# Sequence changes at a nanobody interface with a DUF3168 domain-containing protein

The target was a DUF3168 domain-containing protein, shown here as the chain that was modelled: MIRLEVIKNALLGISSNVYHYAAPPNQTPPYIVWGEDGAHDFVAGNKHMEQAYQGTLDLYTTQENDPLMTSIPNALNDTEVAWYLNSVQYEEDTKLIHYEWVFEV

The starting binder was a nanobody, with both chains numbered sequentially as shown: QVQLVESGGGLVQAGGSLRLSCAASGNIGSYNIYGWYRQTPGSQRELVATINVNGRFGAGNTNYVDSVKGRFTISGDNAKNTVYLQMSSLKPEDTAVYYCNLISQELAVNRLDEYWGQGTQVTVSS

Computed backbone of the complex, before any changes:
Amino acid sequence: MIRLEVIKNALLGISSNVYHYAAPPNQTPPYIVWGEDGAHDFVAGNKHMEQAYQGTLDLYTTQENDPLMTSIPNALNDTEVAWYLNSVQYEEDTKLIHYEWVFEV
Amino acid sequence: QVQLVESGGGLVQAGGSLRLSCAASGNIGSYNIYGWYRQTPGSQRELVATINVNGRFGAGNTNYVDSVKGRFTISGDNAKNTVYLQMSSLKPEDTAVYYCNLISQELAVNRLDEYWGQGTQVTVSS
């Protein structure tokens, strides 16, 4: 899982509120949650000789213009990770804007 | 370079309907999310609806804020690079400037760009 550590470290370079799998209860936004979904072939990007891990990276924020919207893709581009933004939605329970990226390592 | 032009705003009585359009032109990427946002004076711009026009399980993966579910419908016409917001059962609290948003992506080069329209006023009278 050395490649997953590269993603974690890239995100920690742009935010202190980075959590694997789940944020603490009542975490103050903005915060980032990331996690892997297991090994899959990633259709939209590069091919590898070995199985790739696919995962999600979620930004929760109160601001539609949060600077992390730009910082996250820039940090990922330093890591040779394939990524795309999959959805933007509003989380009614927490009243946060939720940006979801998909990545492959 | 991409431009977004909104149209379809105006004055309508409560209970009425409007259809907003957002026409995108220029070099649009291959994997795109369109959104409608709205803003009243003195408030932050709030999300209304989004559509992922290249969604994996078919076109039109949509998300709505609860306050508009069942009343508003976001849809797209890929041939025209245009997205719509059909607004029905309008309420005075829907009064706002409505902005089109495009998140345009090119997956082959890990590129994401964001564009905003100029806004179109919607006014719902009681």
């Amino acid at each position: 899982m050395i490649r997953l550590e590269v993603i974690k470290n890239a995100l920690l370079g742009i935010s202190s509120n980075v959590y694997h799998y789940a944020a603490p209860p009542n975490q103050t936004p903005p915060y980032i949650v990331w996690g892997e979904d297991g090994a899959h072939d990633f259709v939209a990007g590069n091919k590898h000789m070995e199985q790739a891990y696919q995962g999600t990276l979620d930004l929760y924020t109160t601001q539609e213009n949060d600077p992390l919207m730009t910082s996250i893709p820039n940090a990922l581009n330093d890591t040779e990770v394939a990524w795309y933004l999959n959805s933007v939605q509003y989380e009614e329970d927490t009243k946060l804007i939720h940006y979801e990226w998909v990545f492959e390592v | 370079q991409v431009q977004l032009v909104e149209s379809g705003g105006g004055l309508v009585q409560a209970g009425g309907s409007l259809r907003l359009s957002c026409a995108a032109s220029g070099n649009i990427g291959s994997y795109n999310i369109y959104g409608w946002y709205r803003q009243t004076p003195g408030s932050q711009r709030e999300l209304v609806a989004t559509i992922n026009v290249n969604g994996r399980f078919g076109a039109g993966n949509t998300n709505y804020v609860d306050s508009v579910k069942g009343r508003f419908t976001i849809s797209g016409d890929n041939a025209k690079n245009t997205v719509y917001l059909q607004m029905s059962s309008l309420k005075p609290e829907d009064t706002a400037v409505y902005y089109c948003n495009l998140i345009s992506q090119e997956l082959a080069v890990n590129r994401l760009d964001e564009y905003w329209g100029q806004g179109t006023q919607v006014t719902v009278s009681s």

All structures and binding outcomes below are computed estimates, and only experiments could confirm them.

## CDR3 and CDR1 along the Y84–V88 strand

Trial 1 was the swap R111L in CDR3. Swapped into the working design, it was predicted to impair binding severely. The binder's R111 had only grazed the target's W83, and with L111 the model gave no trustworthy placement, so no new contacts could be read. Losing a positive charge may have mattered, but so slight an original contact does not explain so large a drop. R111 was kept.

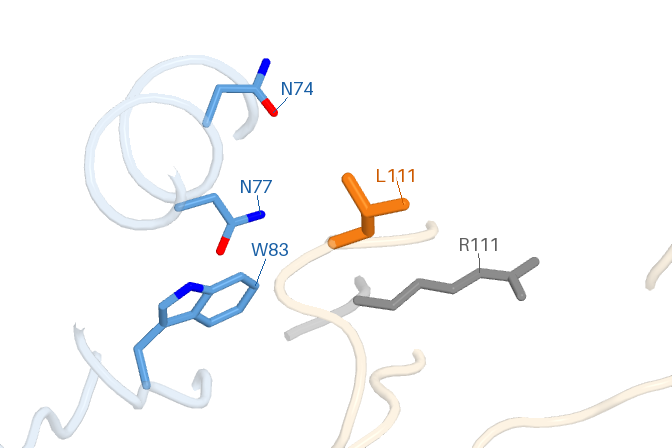
R111L in CDR3, with the variant laid onto the earlier design's pose near the target's N74, N77 and W83; the old side chain is gray, the new one orange and the target's residues blue. Throughout, dashed lines are the polar contacts of just the one model drawn; the discussion ignores those that don't recur across predictions.

Trial 2 combined Y31M and I33W in CDR1, R56H in CDR2 and L107I in CDR3. Together, the swaps seemed to hurt predicted binding badly. Before them, Y31 and L107 both lay against the target's Y84, I33 sat over its L85, S87 and V88, and R56 had no steady contact. Afterward, none of the four positions could be placed with confidence. One possible cause is the bulk of tryptophan at position 33, but the set cannot be separated. None of the four was carried forward.

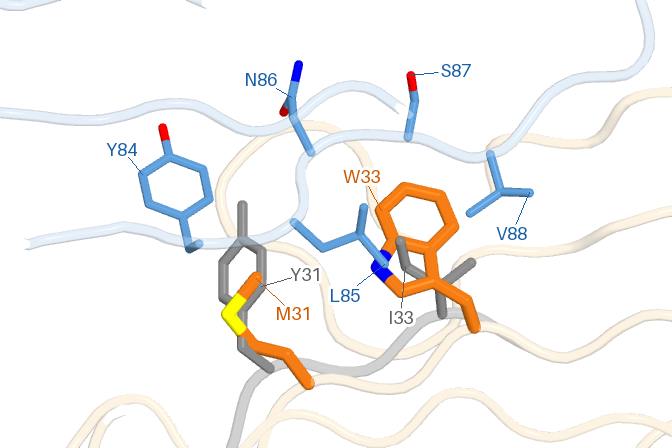
Y31M and I33W in CDR1, shown with the target's Y84, L85, N86, S87 and V88.

Trial 3 was I103A in CDR3. It seems that this variant would bind the target less strongly than the working design. I103 had rested against the target's L85, whereas A103 only brushed it, and the binder's L112 also lost its contact with L85. The likely reason is size: alanine offers much less nonpolar surface than isoleucine. I103 stayed.

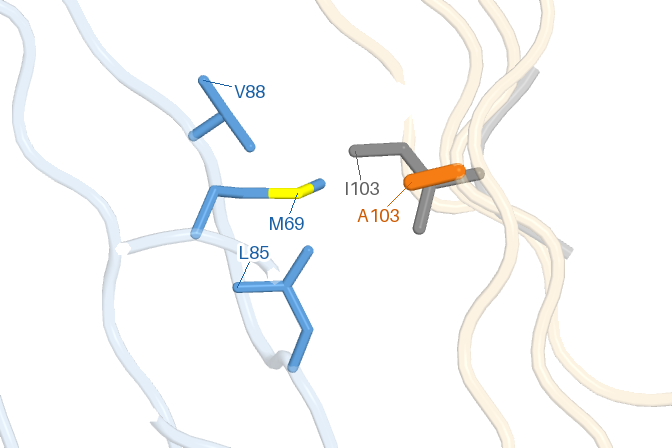
I103A in CDR3, shown with the target's M69, L85 and V88.

Trial 4 was I33M in CDR1. For predicted binding to the target, it was harmful. M33 kept the same neighbors as I33, namely the target's L85, S87 and V88. Elsewhere, the binder's L47 gained contact with Q89, while T50 lost its packing against V88. Methionine is nonpolar too, but more flexible, which may make it a less settled fit; the contacts themselves do not account for the loss. I33 was retained.

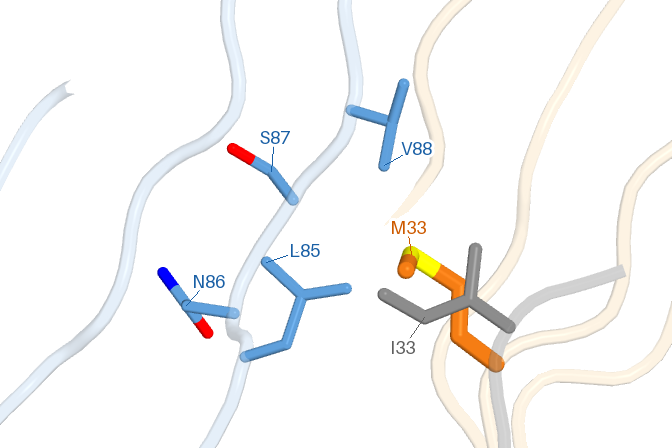
I33M in CDR1, shown with the target's L85, N86, S87 and V88.

## The CDR3 side chains near W83 and the CDR2 contact at N86

Trial 5 was L112M in CDR3. Compared with the working design, the variant was predicted to bind tighter. L112 had touched the target's W83 and L85; M112 kept both and added M69, on a neighboring helix. Methionine's longer, flexible nonpolar chain probably helped it reach this extra greasy surface. M112 was carried forward.

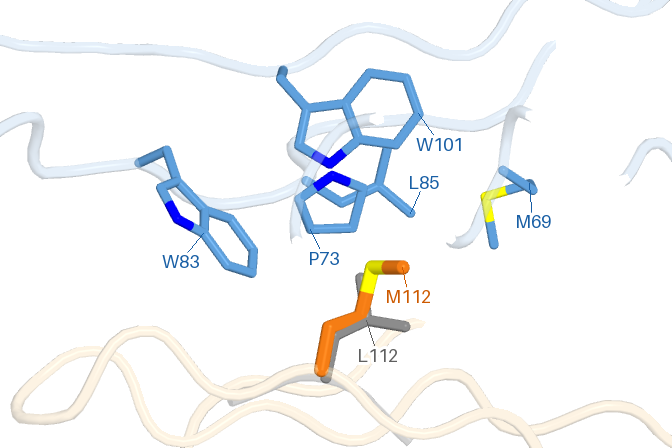
L112M in CDR3, shown with the target's M69, P73, W83, L85 and W101.

Trial 6 was N52S in CDR2. The binder with S52 should bind the target less avidly than the working design. N52's side chain had hydrogen-bonded to the backbone of the target's N86, while S52 merely grazed that residue. Y31 picked up a hydrogen bond to the same backbone and I33 regained contact with V88, yet the prediction still fell. Serine's shorter side chain probably could not replace the asparagine contact. N52 was kept.

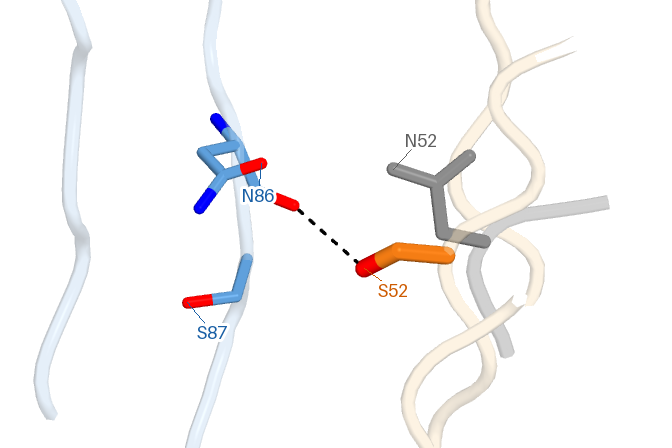
N52S in CDR2, shown with the target's N86 and S87.

Trial 7 was Q105D in CDR3. Swapped into the working design, it was predicted to impair binding greatly. Q105 had lain against the target's Y84 and L85, with its side chain hydrogen-bonded to the backbone of L85. D105 had no reliable placement, so its contacts are unknown. Exchanging a neutral amide for a shorter, negatively charged group may have cost that bond. Q105 remained.

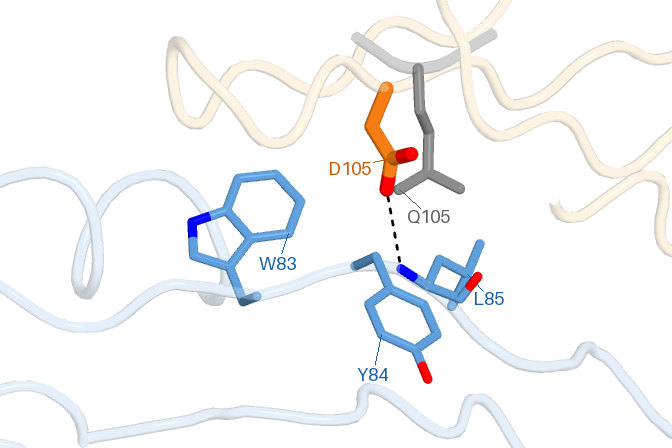
Q105D in CDR3, shown with the target's W83, Y84 and L85.

Trial 8 was M112F, at the CDR3 position changed in trial 5. The swap seemed to hurt predicted binding a great deal. F112 still met the target's M69 and W83 and added P73, but it lost L85. The rigid aromatic ring may have suited this pocket less well than flexible methionine, despite being nonpolar as well. M112 was retained.

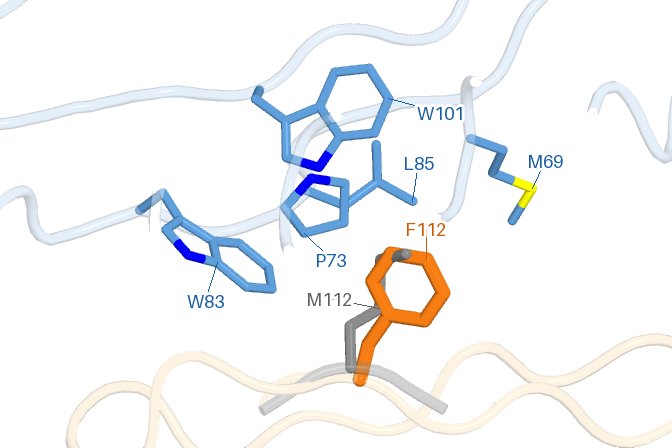
M112F in CDR3, shown with the target's M69, P73, W83, L85 and W101.

Trial 9 was N110Q in CDR3. It seems that the variant would bind the target more strongly than the working design. The binder's N110 had bonded to the target's N77 through both backbone and side chain, bonded to the backbone of V81 through its side chain, and rested on W83. Q110 kept all of these, adding a side-chain hydrogen bond to the backbone of W83 and contact with A82. Glutamine carries the same amide on a longer chain, which plausibly extended its reach. Q110 was carried forward.

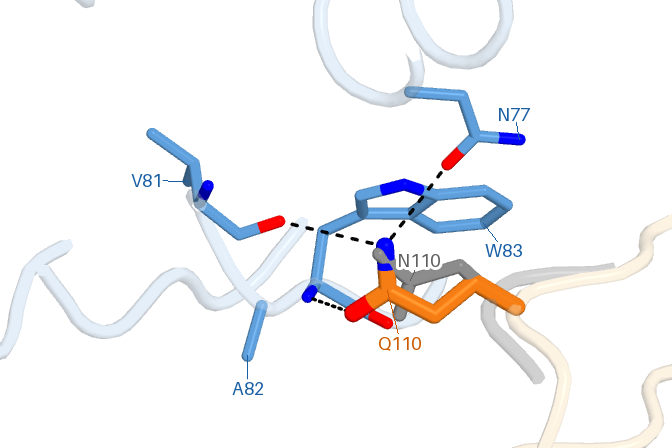
N110Q in CDR3, shown with the target's N77, V81, A82 and W83.

## CDR1 and CDR2 around Y84 and N86

Trial 10 combined Y31T in CDR1, N52L in CDR2, and L107V and E114V in CDR3. For predicted binding to the target, the set was roughly inconsequential. Y31 had touched the target's Y84 and hydrogen-bonded to N86; T31 had no steady contact. L52 lost N52's bond to the N86 backbone, V107 only skimmed W83 and Y84, and V114 kept E114's contact with M69. Q110 also lost A82, while M112 gained T70 and P73. Those nonpolar gains may have offset the losses, but the four effects cannot be divided. The working design was left unchanged.

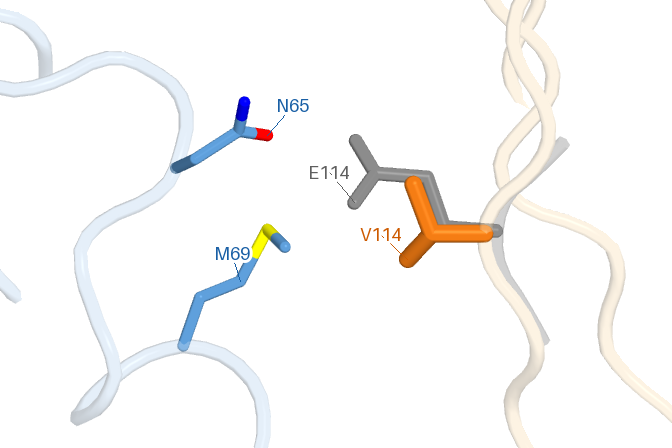
E114V in CDR3, shown with the target's N65 and M69.

Trial 11 was Y31L in CDR1. Compared with the working design, the variant was predicted to bind more weakly. L31 still lay against the target's Y84 but lost Y31's hydrogen bond to N86. I33 also lost contact with N86, and Q110 with A82. Leucine can supply nonpolar surface but has no hydroxyl group, a likely part of the cost. Y31 stayed.

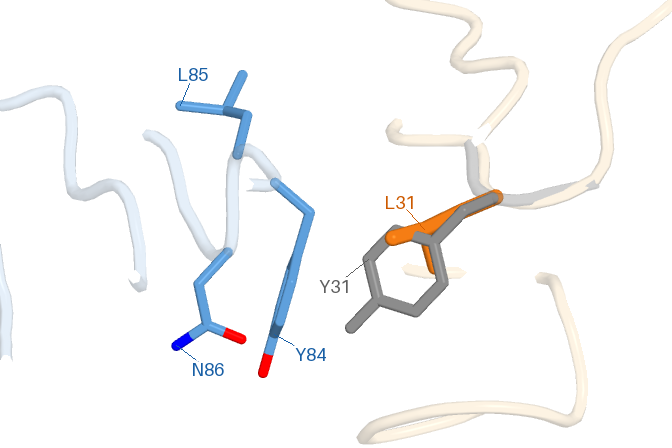
Y31L in CDR1, shown with the target's Y84, L85 and N86.

Trial 12 was N52Y in CDR2. The binder with Y52 should bind the target far less avidly than the working design. The side-chain hydrogen bond from N52 to the N86 backbone disappeared, leaving only a glancing contact. L47 gained the target's Y90, but I33 lost N86 and R45 lost its salt bridge with E64. Tyrosine's much larger side chain probably disturbed a site that asparagine fitted. N52 was retained.

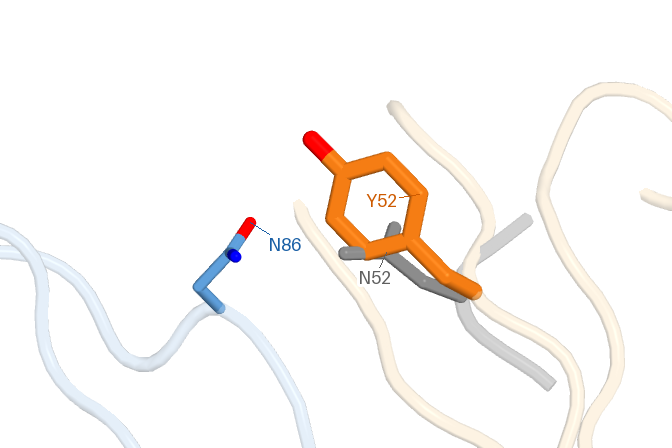
N52Y in CDR2, shown with the target's N86.

Trial 13 was R56K in CDR2. Swapped into the working design, it was predicted to impair binding strongly. R56 had made no steady contact with the target, and K56 could not be placed confidently. Both side chains are positively charged, so loss of charge cannot be the reason, and the contacts offer no other. R56 was kept.

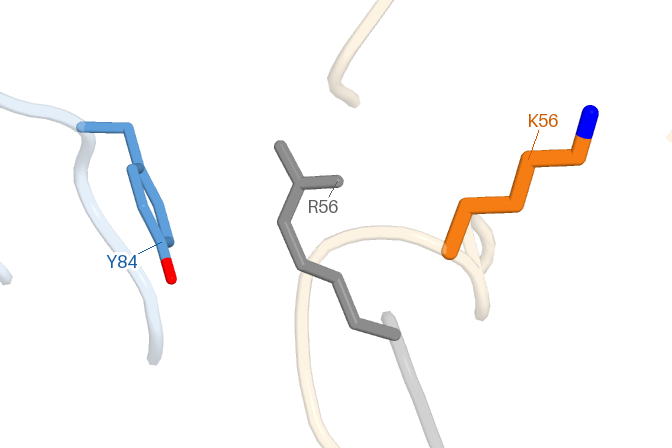
R56K in CDR2, with the variant laid onto the earlier design's pose near the target's Y84.

Trial 14 was I33N in CDR1. The swap seemed to hurt predicted binding severely. I33 had been nestled against the target's L85, N86 and S87; N33 made only weak contact there and with V88. Q110's contact with A82 and R45's salt bridge with E64 were also lost. Polar asparagine is probably a poor substitute for isoleucine beside L85 and V88. I33 remained.

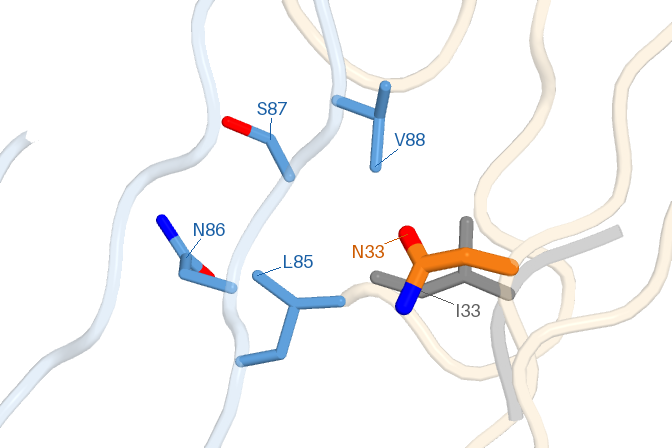
I33N in CDR1, shown with the target's L85, N86, S87 and V88.

## CDR3 between Y84 and E64

Trial 15 was L107F in CDR3. It seems that the variant would bind the target much less strongly than the working design. Both L107 and F107 rested on the target's Y84, and the only listed loss was Q110's contact with A82. The larger aromatic ring may have fitted poorly, but the contacts do not show why the drop was so large. L107 was retained.

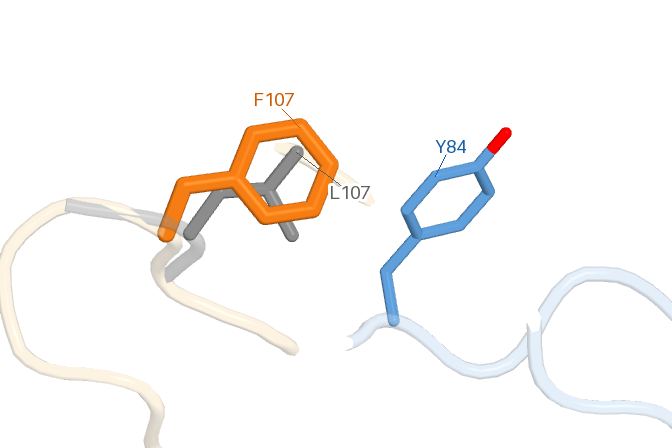
L107F in CDR3, shown with the target's Y84.

Trial 16 combined V53I and F57Y in CDR2 with R111T and E114R in CDR3. For predicted binding to the target, the set was beneficial. Positions 53 and 57 had no steady target contact before or after, and T111, like R111, only grazed W83. E114 had touched M69; R114 kept that contact and added a salt bridge with the target's E64 and a side-chain hydrogen bond to its backbone. I103 gained M69 and M112 gained P73, while R45 lost its salt bridge with E64. The pairing of opposite charges at R114 and E64 is a plausible contributor, but the gain belongs to the whole set. All four swaps were carried forward.

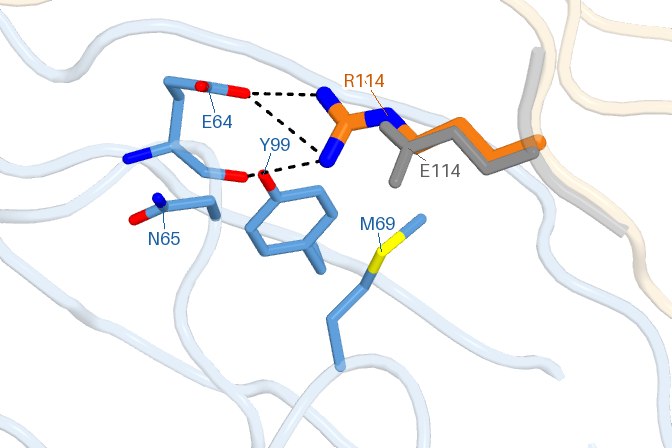
E114R in CDR3, shown with the target's E64, N65, M69 and Y99.

## The final interface

The design from trial 16 was the overall best, and was predicted to bind far better than the start. It carries V53I, F57Y, N110Q, R111T, L112M and E114R: QVQLVESGGGLVQAGGSLRLSCAASGNIGSYNIYGWYRQTPGSQRELVATININGRYGAGNTNYVDSVKGRFTISGDNAKNTVYLQMSSLKPEDTAVYYCNLISQELAVQTMDRYWGQGTQVTVSS

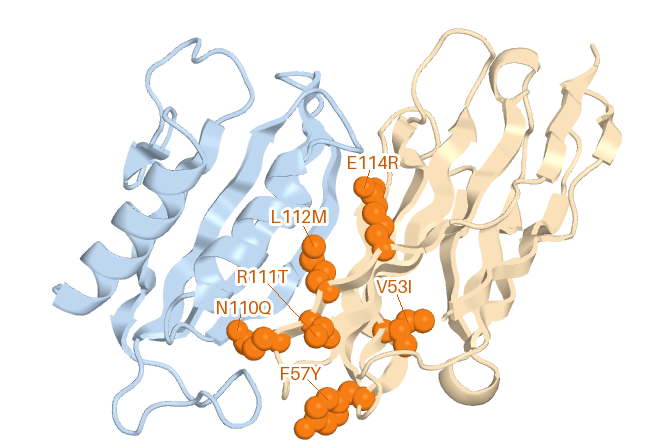
The whole final complex, with the target pale blue, the binder pale orange and the side chains that differ from the start shown as orange spheres.

## What this target wants from a binder

The predictions favor a nonpolar core over the target's M69, W83 and L85. Position 112 did best with flexible methionine; leucine was weaker and phenylalanine much weaker. Position 103 needs more bulk than alanine. At position 33, isoleucine outperformed methionine and, by far, asparagine; tryptophan failed only in a group.

Around that core, the predictions favor neutral polar side chains that reach the target's backbone: Q105 at L85, Q110 at V81 and W83, and N52 at N86. Serine and tyrosine were poorer at 52, although leucine was tolerated within a neutral group. Aspartate at 105 is best avoided. Y31 combines contact with Y84 and polar character; leucine alone was worse, but threonine passed in that same group. At 107, leucine is favored over phenylalanine, with valine tolerated in company.

Near E64, a positive side chain at 114 looks promising, though it was never tested alone. Arginine at 56 should be left in place, for reasons the contacts do not reveal. Position 111 is less clear: leucine alone was harmful, while threonine was accepted within a favorable set.